Target, the transcription antitermination protein NusB from Francisellaceae: MKTTARARNNARLYAVQALYQKKIADNTFSELKIQYYADNADRHYTDWDLFYRLIDAVKTNQDTIDKYIKENSSNGVESINYVDYAVLQVAIAELIECLENPYQVIIKEYVEICYSMGTEEGYKFINAVLQNLAKSIRCEE

Starting antibody Fv: VH: QVQLQESGPGLVKPSQTLSLTCSFSGFSSSISSMDAGWIRQPSGKGLEWLAYIFRSGRTVYNPSLKSRLTISKDTSKNQVSLKITSVTAADTAVYFCARREGQYLDYWGQGTLVTVSS VL: DIQMTQSTSSLSASVGDRVTITCRASQRVSNYLAWYQQKPGKAVKLLIYYASNLGSGVPSRFSGSGSGTDYTLTISSLQQEDFATYFCQQLMYPPFTFGQGTKLEIK

Residues are numbered sequentially along each chain, not by an antibody scheme. The site on NusB was largely helical. The heavy chain faced a mostly polar stretch from target T28 to Q35, while the light chain covered the target aromatics Y37, W48 and Y52 and the acids D49 and D56. Both chains touched target I34. All structures and binding outcomes below were predicted by computation, not measured. Each trial was compared with the parent, the best design up to that point.

## Trial 1: heavy-chain R55K

Heavy-chain R55 in CDR-H2 rested against target T28. Replacing it with lysine left predicted binding about the same, and the parent was kept. K55 instead formed a salt bridge with target D26, apparently an even exchange.

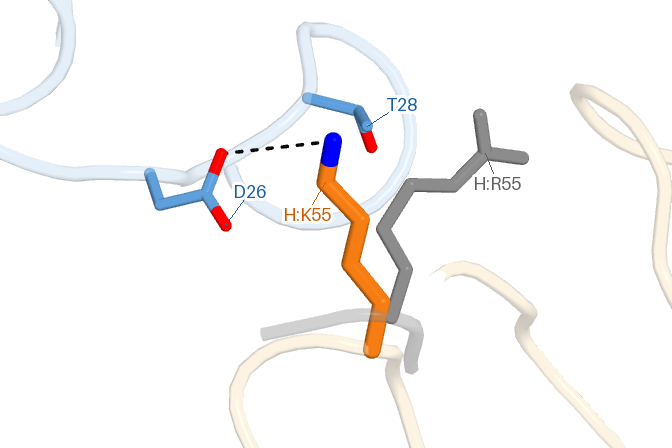
Heavy-chain R55K near target D26 and T28, with the old side chain gray, the new one orange and target residues blue. Dashes in these pictures mark polar contacts in a single prediction; only those that persist from model to model count as bonds in the text.

## Trial 2: heavy-chain S56T

Heavy-chain S56, also in CDR-H2, hydrogen-bonded to target E31. Threonine made little predicted difference and was not adopted. It kept the bond and added packing against target N27 and E31, suggesting that the extra methyl group fitted but contributed little.

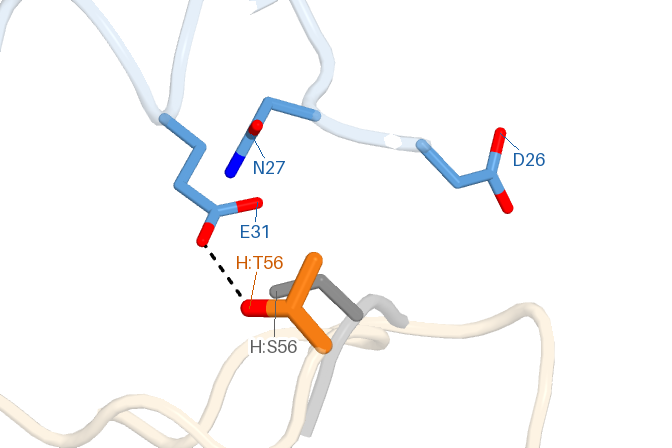
Heavy-chain S56T with target D26, N27 and E31.

## Trial 3: light-chain P94I

Light-chain P94 in CDR-L3 lay against target I34 and Y37. Isoleucine brought a large predicted loss and was discarded. The variant could not be placed reliably on the target. Proline restricts the backbone, so it may have held this loop in a shape suited to the site.

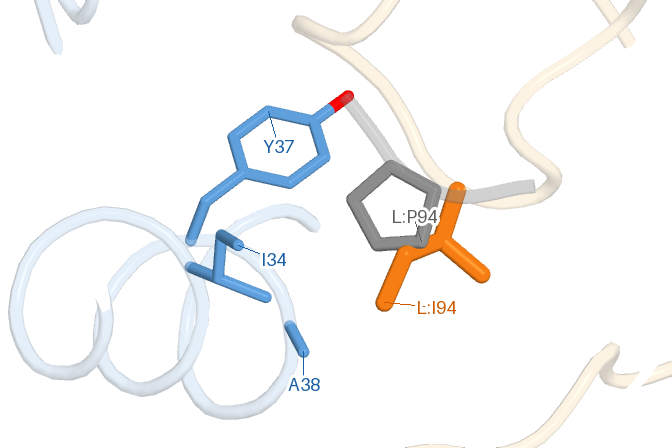
Light-chain P94I, overlaid on the parent's pose, with target I34, Y37 and A38.

## Trial 4: heavy-chain S56N, light-chain Y32N and Y93Q

Heavy-chain S56 bonded to target E31, light-chain Y32 in CDR-L1 touched target Y52 and bonded to D56, and light-chain Y93 in CDR-L3 met target Y37, W48 and Y52. Changing all three to amides was predicted to impair binding severely, so the parent stayed. No dependable binding pose emerged. Removing two aromatic rings was a plausible cause, although the mutations were not separated.

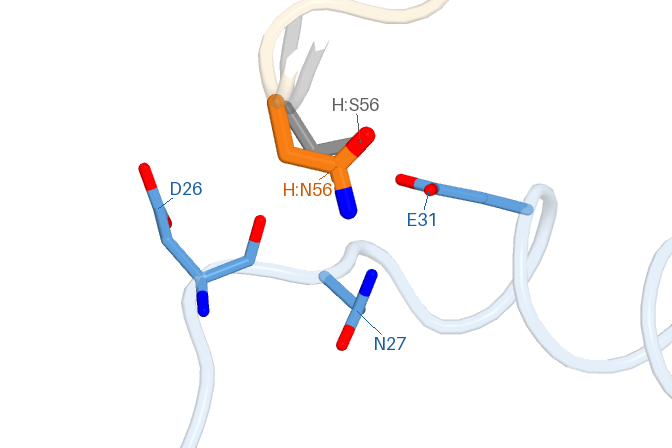
Heavy-chain S56N, overlaid on the parent's pose, with target D26, N27 and E31.

## Trial 5: heavy-chain D35E

Heavy-chain D35 in CDR-H1 had no consistent target contact. Lengthening it to glutamate gave a predicted gain, and this variant became the parent. E35 hydrogen-bonded to target T28, and heavy-chain R55 gained a salt bridge to target D26. These bonds probably outweighed the new proximity of like charges, E35 to target E31 and R55 to target K22.

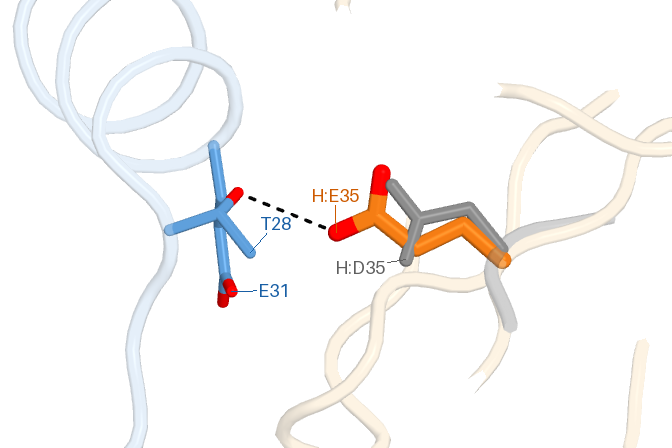
Heavy-chain D35E with target T28 and E31.

## Trial 6: light-chain M92Y

Light-chain M92 in CDR-L3 packed against target D49 and Y52, with a backbone hydrogen bond to the latter. Tyrosine was predicted to impair binding and was dropped. It kept the contacts with target Y52 and hydrogen-bonded to D49, so the contacts did not explain the loss.

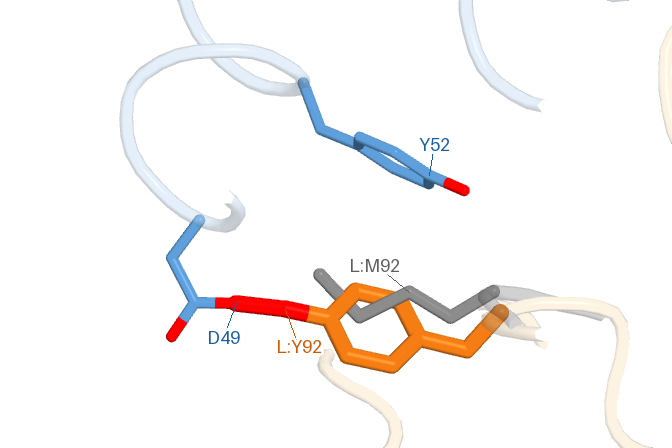
Light-chain M92Y with target D49 and Y52.

## Trial 7: heavy-chain Q103D

Heavy-chain Q103 in CDR-H3 touched target S30 and hydrogen-bonded to K33. Aspartate was predicted to improve binding and was carried forward. D103 formed a salt bridge with target K33 and a hydrogen bond with target S30. Pairing with the lysine's charge likely more than repaid the cost of lying near target D56.

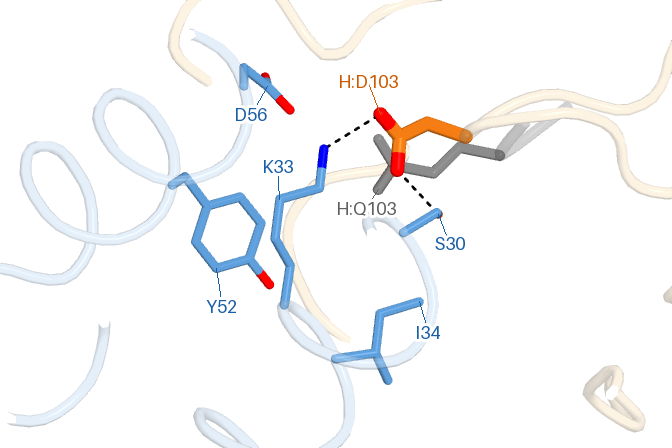
Heavy-chain Q103D with target S30, K33, I34, Y52 and D56.

## Trial 8: heavy-chain R58S, R100L and G102D

In the parent's heavy chain, R58 in CDR-H2 touched target Q35 and paired with D39, while R100 and the G102 backbone in CDR-H3 bonded to target S30. Together the mutations produced a predicted gain, and all three were kept.

S58 hydrogen-bonded to target E31, D102 formed a salt bridge with target K59, and L100 made no lasting contact. Heavy-chain Y52 and V60 also settled against target I34. A less positive CDR-H3 may have suited the target's lysines, but no single mutation could be credited.

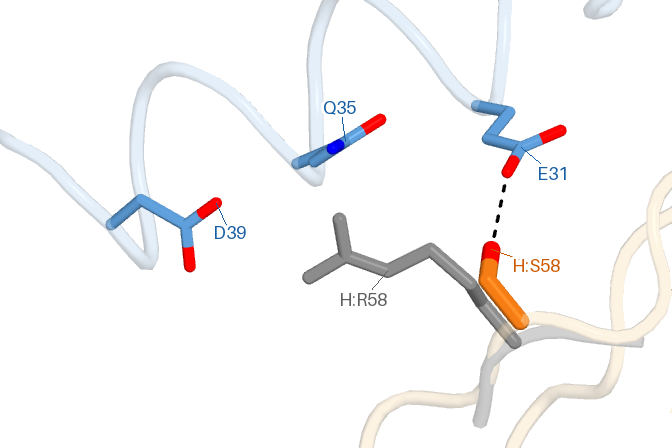
Heavy-chain R58S with target E31, Q35 and D39.

## Trial 9: heavy-chain E35D

Heavy-chain E35 both bonded to and packed against target T28. Reverting it to aspartate caused a predicted loss, so glutamate remained. D35 made the hydrogen bond but lacked the packing, again suggesting that the longer side chain's reach mattered.

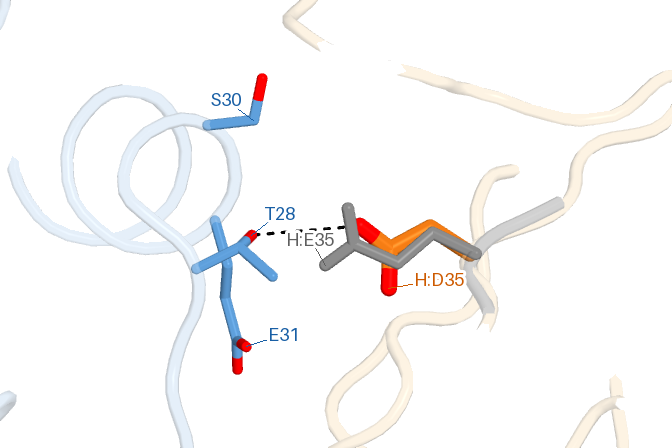
Heavy-chain E35D with target T28, S30 and E31.

## Trial 10: heavy-chain F54H, light-chain Y32H and Y93F

Heavy-chain F54 in CDR-H2 covered target E31 and I34, light-chain Y32 engaged target Y52 and D56, and light-chain Y93 lay against the target's aromatic cluster. A large predicted loss followed the three mutations, and none was kept.

H54 no longer touched target I34, and heavy-chain D103 lost its backbone bond to target S30. F93 preserved its packing, while H32 kept its partners and added a bond to target K33. Poorer hydrophobic cover of I34 may have contributed, though the cause was not isolated.

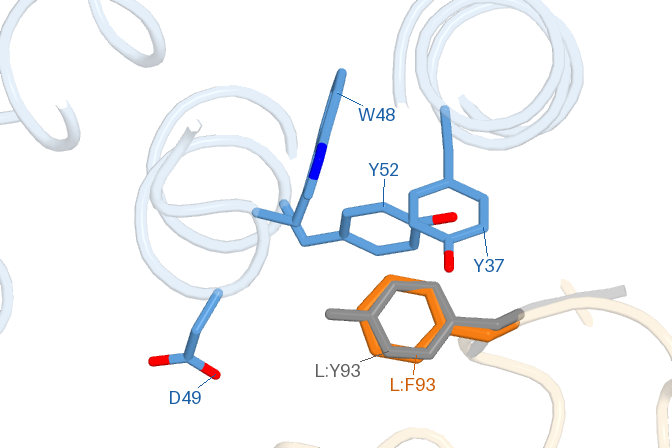
Light-chain Y93F with target Y37, W48, D49 and Y52.

## Trial 11: heavy-chain D103E

Heavy-chain D103 paired with target K33 and bonded to target S30 through both backbone and side chain. Glutamate was predicted to impair binding, and aspartate stayed. The salt bridge survived, but both hydrogen bonds disappeared, as did heavy-chain Y52's contact with target I34. Although heavy-chain E35 gained a bond to target S30, the longer acid at 103 seemed to fit less well.

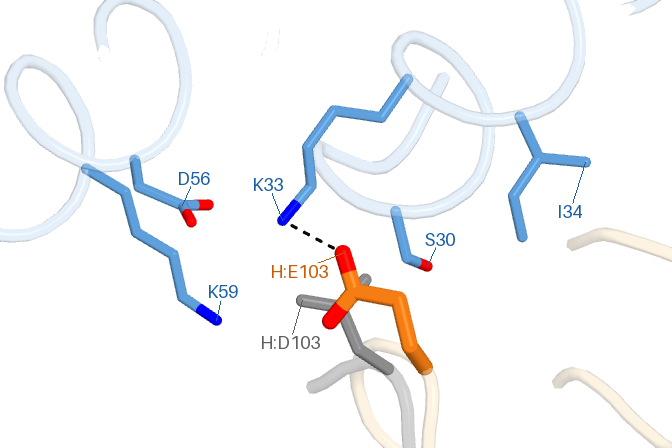
Heavy-chain D103E with target S30, K33, I34, D56 and K59.

## Trial 12: light-chain M92K

Lysine replaced light-chain M92, which lay against target D49 and Y52. Predicted binding hardly moved, and the parent stood. K92 kept the contacts with target Y52 and formed a salt bridge with D49, whose benefit was perhaps offset by the cost of stripping water from the charges.

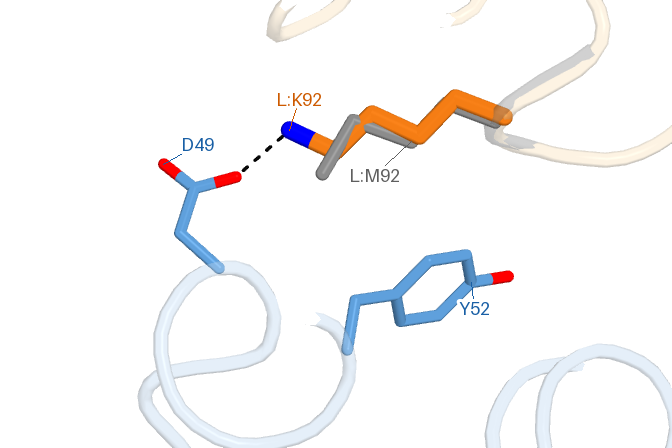
Light-chain M92K with target D49 and Y52.

## Trial 13: heavy-chain R55K

By now heavy-chain R55 touched target D26 and T28, paired with the D26 side chain and bonded to its backbone. Lysine again gave no clear predicted change and was not retained. It kept the salt bridge and lost the backbone bond, but also avoided target K22, so the effects may have cancelled.

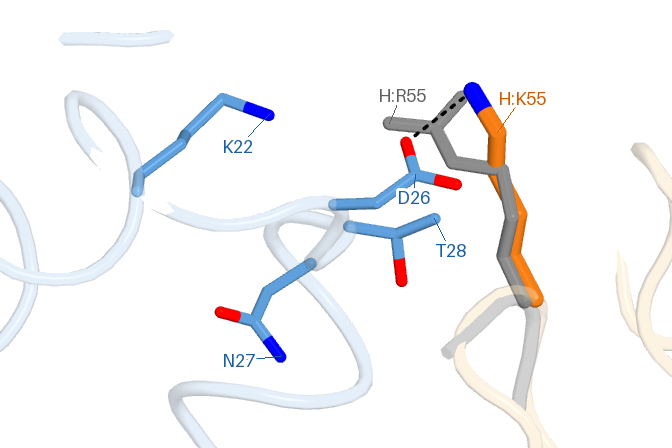
Heavy-chain R55K with target K22, D26, N27 and T28.

## Trial 14: heavy-chain R55K and S58M, light-chain Y32R

Heavy-chain R55 engaged target D26 and T28, heavy-chain S58 bonded to target E31, and light-chain Y32 met target Y52 and D56. The combination was set aside after a predicted loss.

K55 kept its salt bridge, M58 traded the hydrogen bond for packing against target E31 and Q35, and R32 paired with target D49 and D56. Elsewhere, heavy-chain Y52 left target I34 and light-chain Y93 left target Y52. Since R55K alone was neutral, S58M or Y32R was more likely responsible.

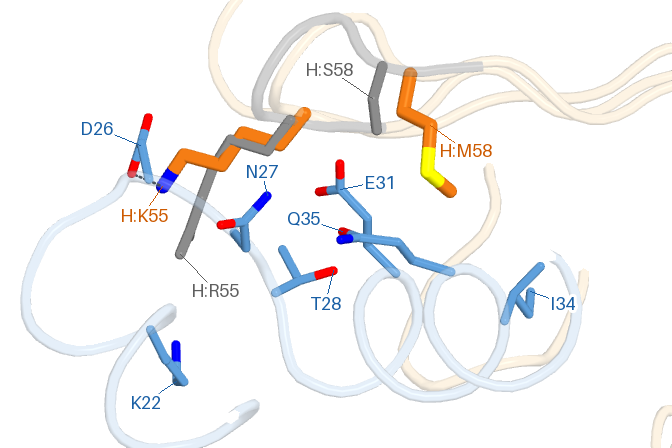
Heavy-chain R55K and S58M with target residues including D26, T28, E31 and Q35.

## Trial 15: heavy-chain Y52F

Heavy-chain Y52 in CDR-H2 leaned on target I34. Phenylalanine was predicted to bind about equally well, and the parent was unchanged. F52 kept the contact, implying that the hydroxyl was dispensable.

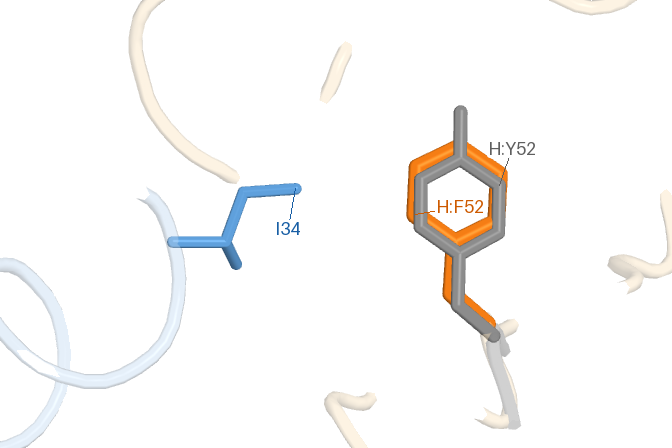
Heavy-chain Y52F with target I34.

## Trial 16: heavy-chain R55H

Histidine replaced heavy-chain R55, the salt-bridge partner of target D26. There was neither a clear predicted gain nor a loss, so arginine stayed. H55 hydrogen-bonded to D26 and touched both it and target T28, suggesting that a full positive charge was unnecessary.

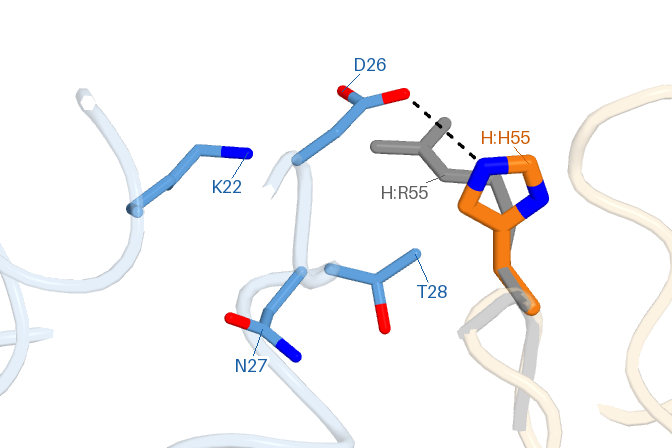
Heavy-chain R55H with target K22, D26, N27 and T28.

## Trial 17: light-chain Y32M

Light-chain Y32 packed against target Y52 and hydrogen-bonded to D56. Methionine alone was predicted to impair binding greatly and was rejected. M32 only grazed target K33 and D56, probably because a flexible thioether could replace neither the flat ring nor its hydroxyl.

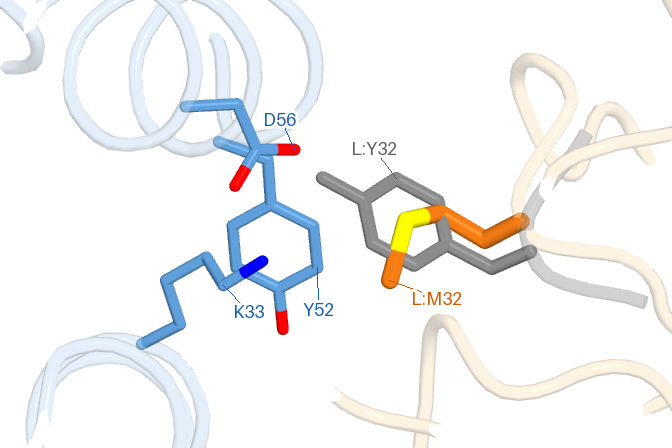
Light-chain Y32M with target K33, Y52 and D56.

## Final design and site preferences

The best design came from trial 8: VH: QVQLQESGPGLVKPSQTLSLTCSFSGFSSSISSMEAGWIRQPSGKGLEWLAYIFRSGSTVYNPSLKSRLTISKDTSKNQVSLKITSVTAADTAVYFCARLEDDYLDYWGQGTLVTVSS VL: DIQMTQSTSSLSASVGDRVTITCRASQRVSNYLAWYQQKPGKAVKLLIYYASNLGSGVPSRFSGSGSGTDYTLTISSLQQEDFATYFCQQLMYPPFTFGQGTKLEIK

It carried heavy-chain D35E, R58S, R100L, G102D and Q103D, with the light chain unchanged. Its interface was modelled with confidence, and the predicted gain over the start was large.

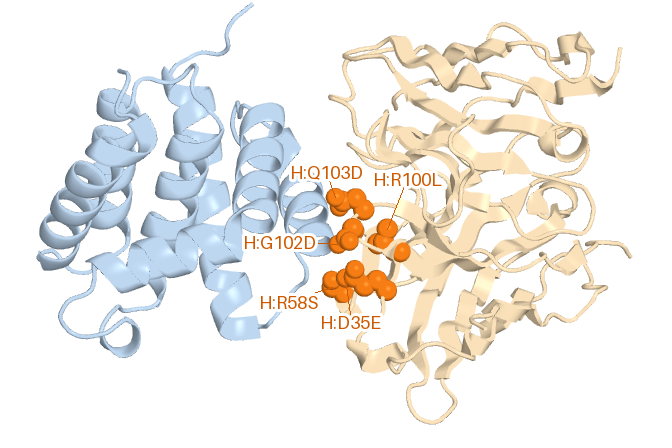
The final complex, with the target pale blue, the binder pale orange and side chains that differ from the start as orange spheres.

On the heavy chain, the predictions favored acids of particular lengths: glutamate at 35 to reach target T28, and aspartate at 103 to engage target S30 and K33. Heavy-chain S58, L100 and D102 were favored as a set, with bonds to target E31 and K59. Target I34 was covered by heavy-chain Y52, F54 and V60 and light-chain F96, and phenylalanine served equally at heavy-chain 52. Heavy-chain 55 accepted arginine, lysine or histidine opposite target D26.

On the light chain, the predictions favored keeping Y32 against target Y52 and D56, and P94 beside target Y37. An aromatic at 93 appeared to suit the target's aromatic cluster, though it was never varied alone, and position 92 tolerated methionine or lysine better than tyrosine. The predictions argued against replacing light-chain Y32 or P94, changing the acid lengths at heavy-chain 35 and 103, or counting on an added salt bridge to improve binding by itself.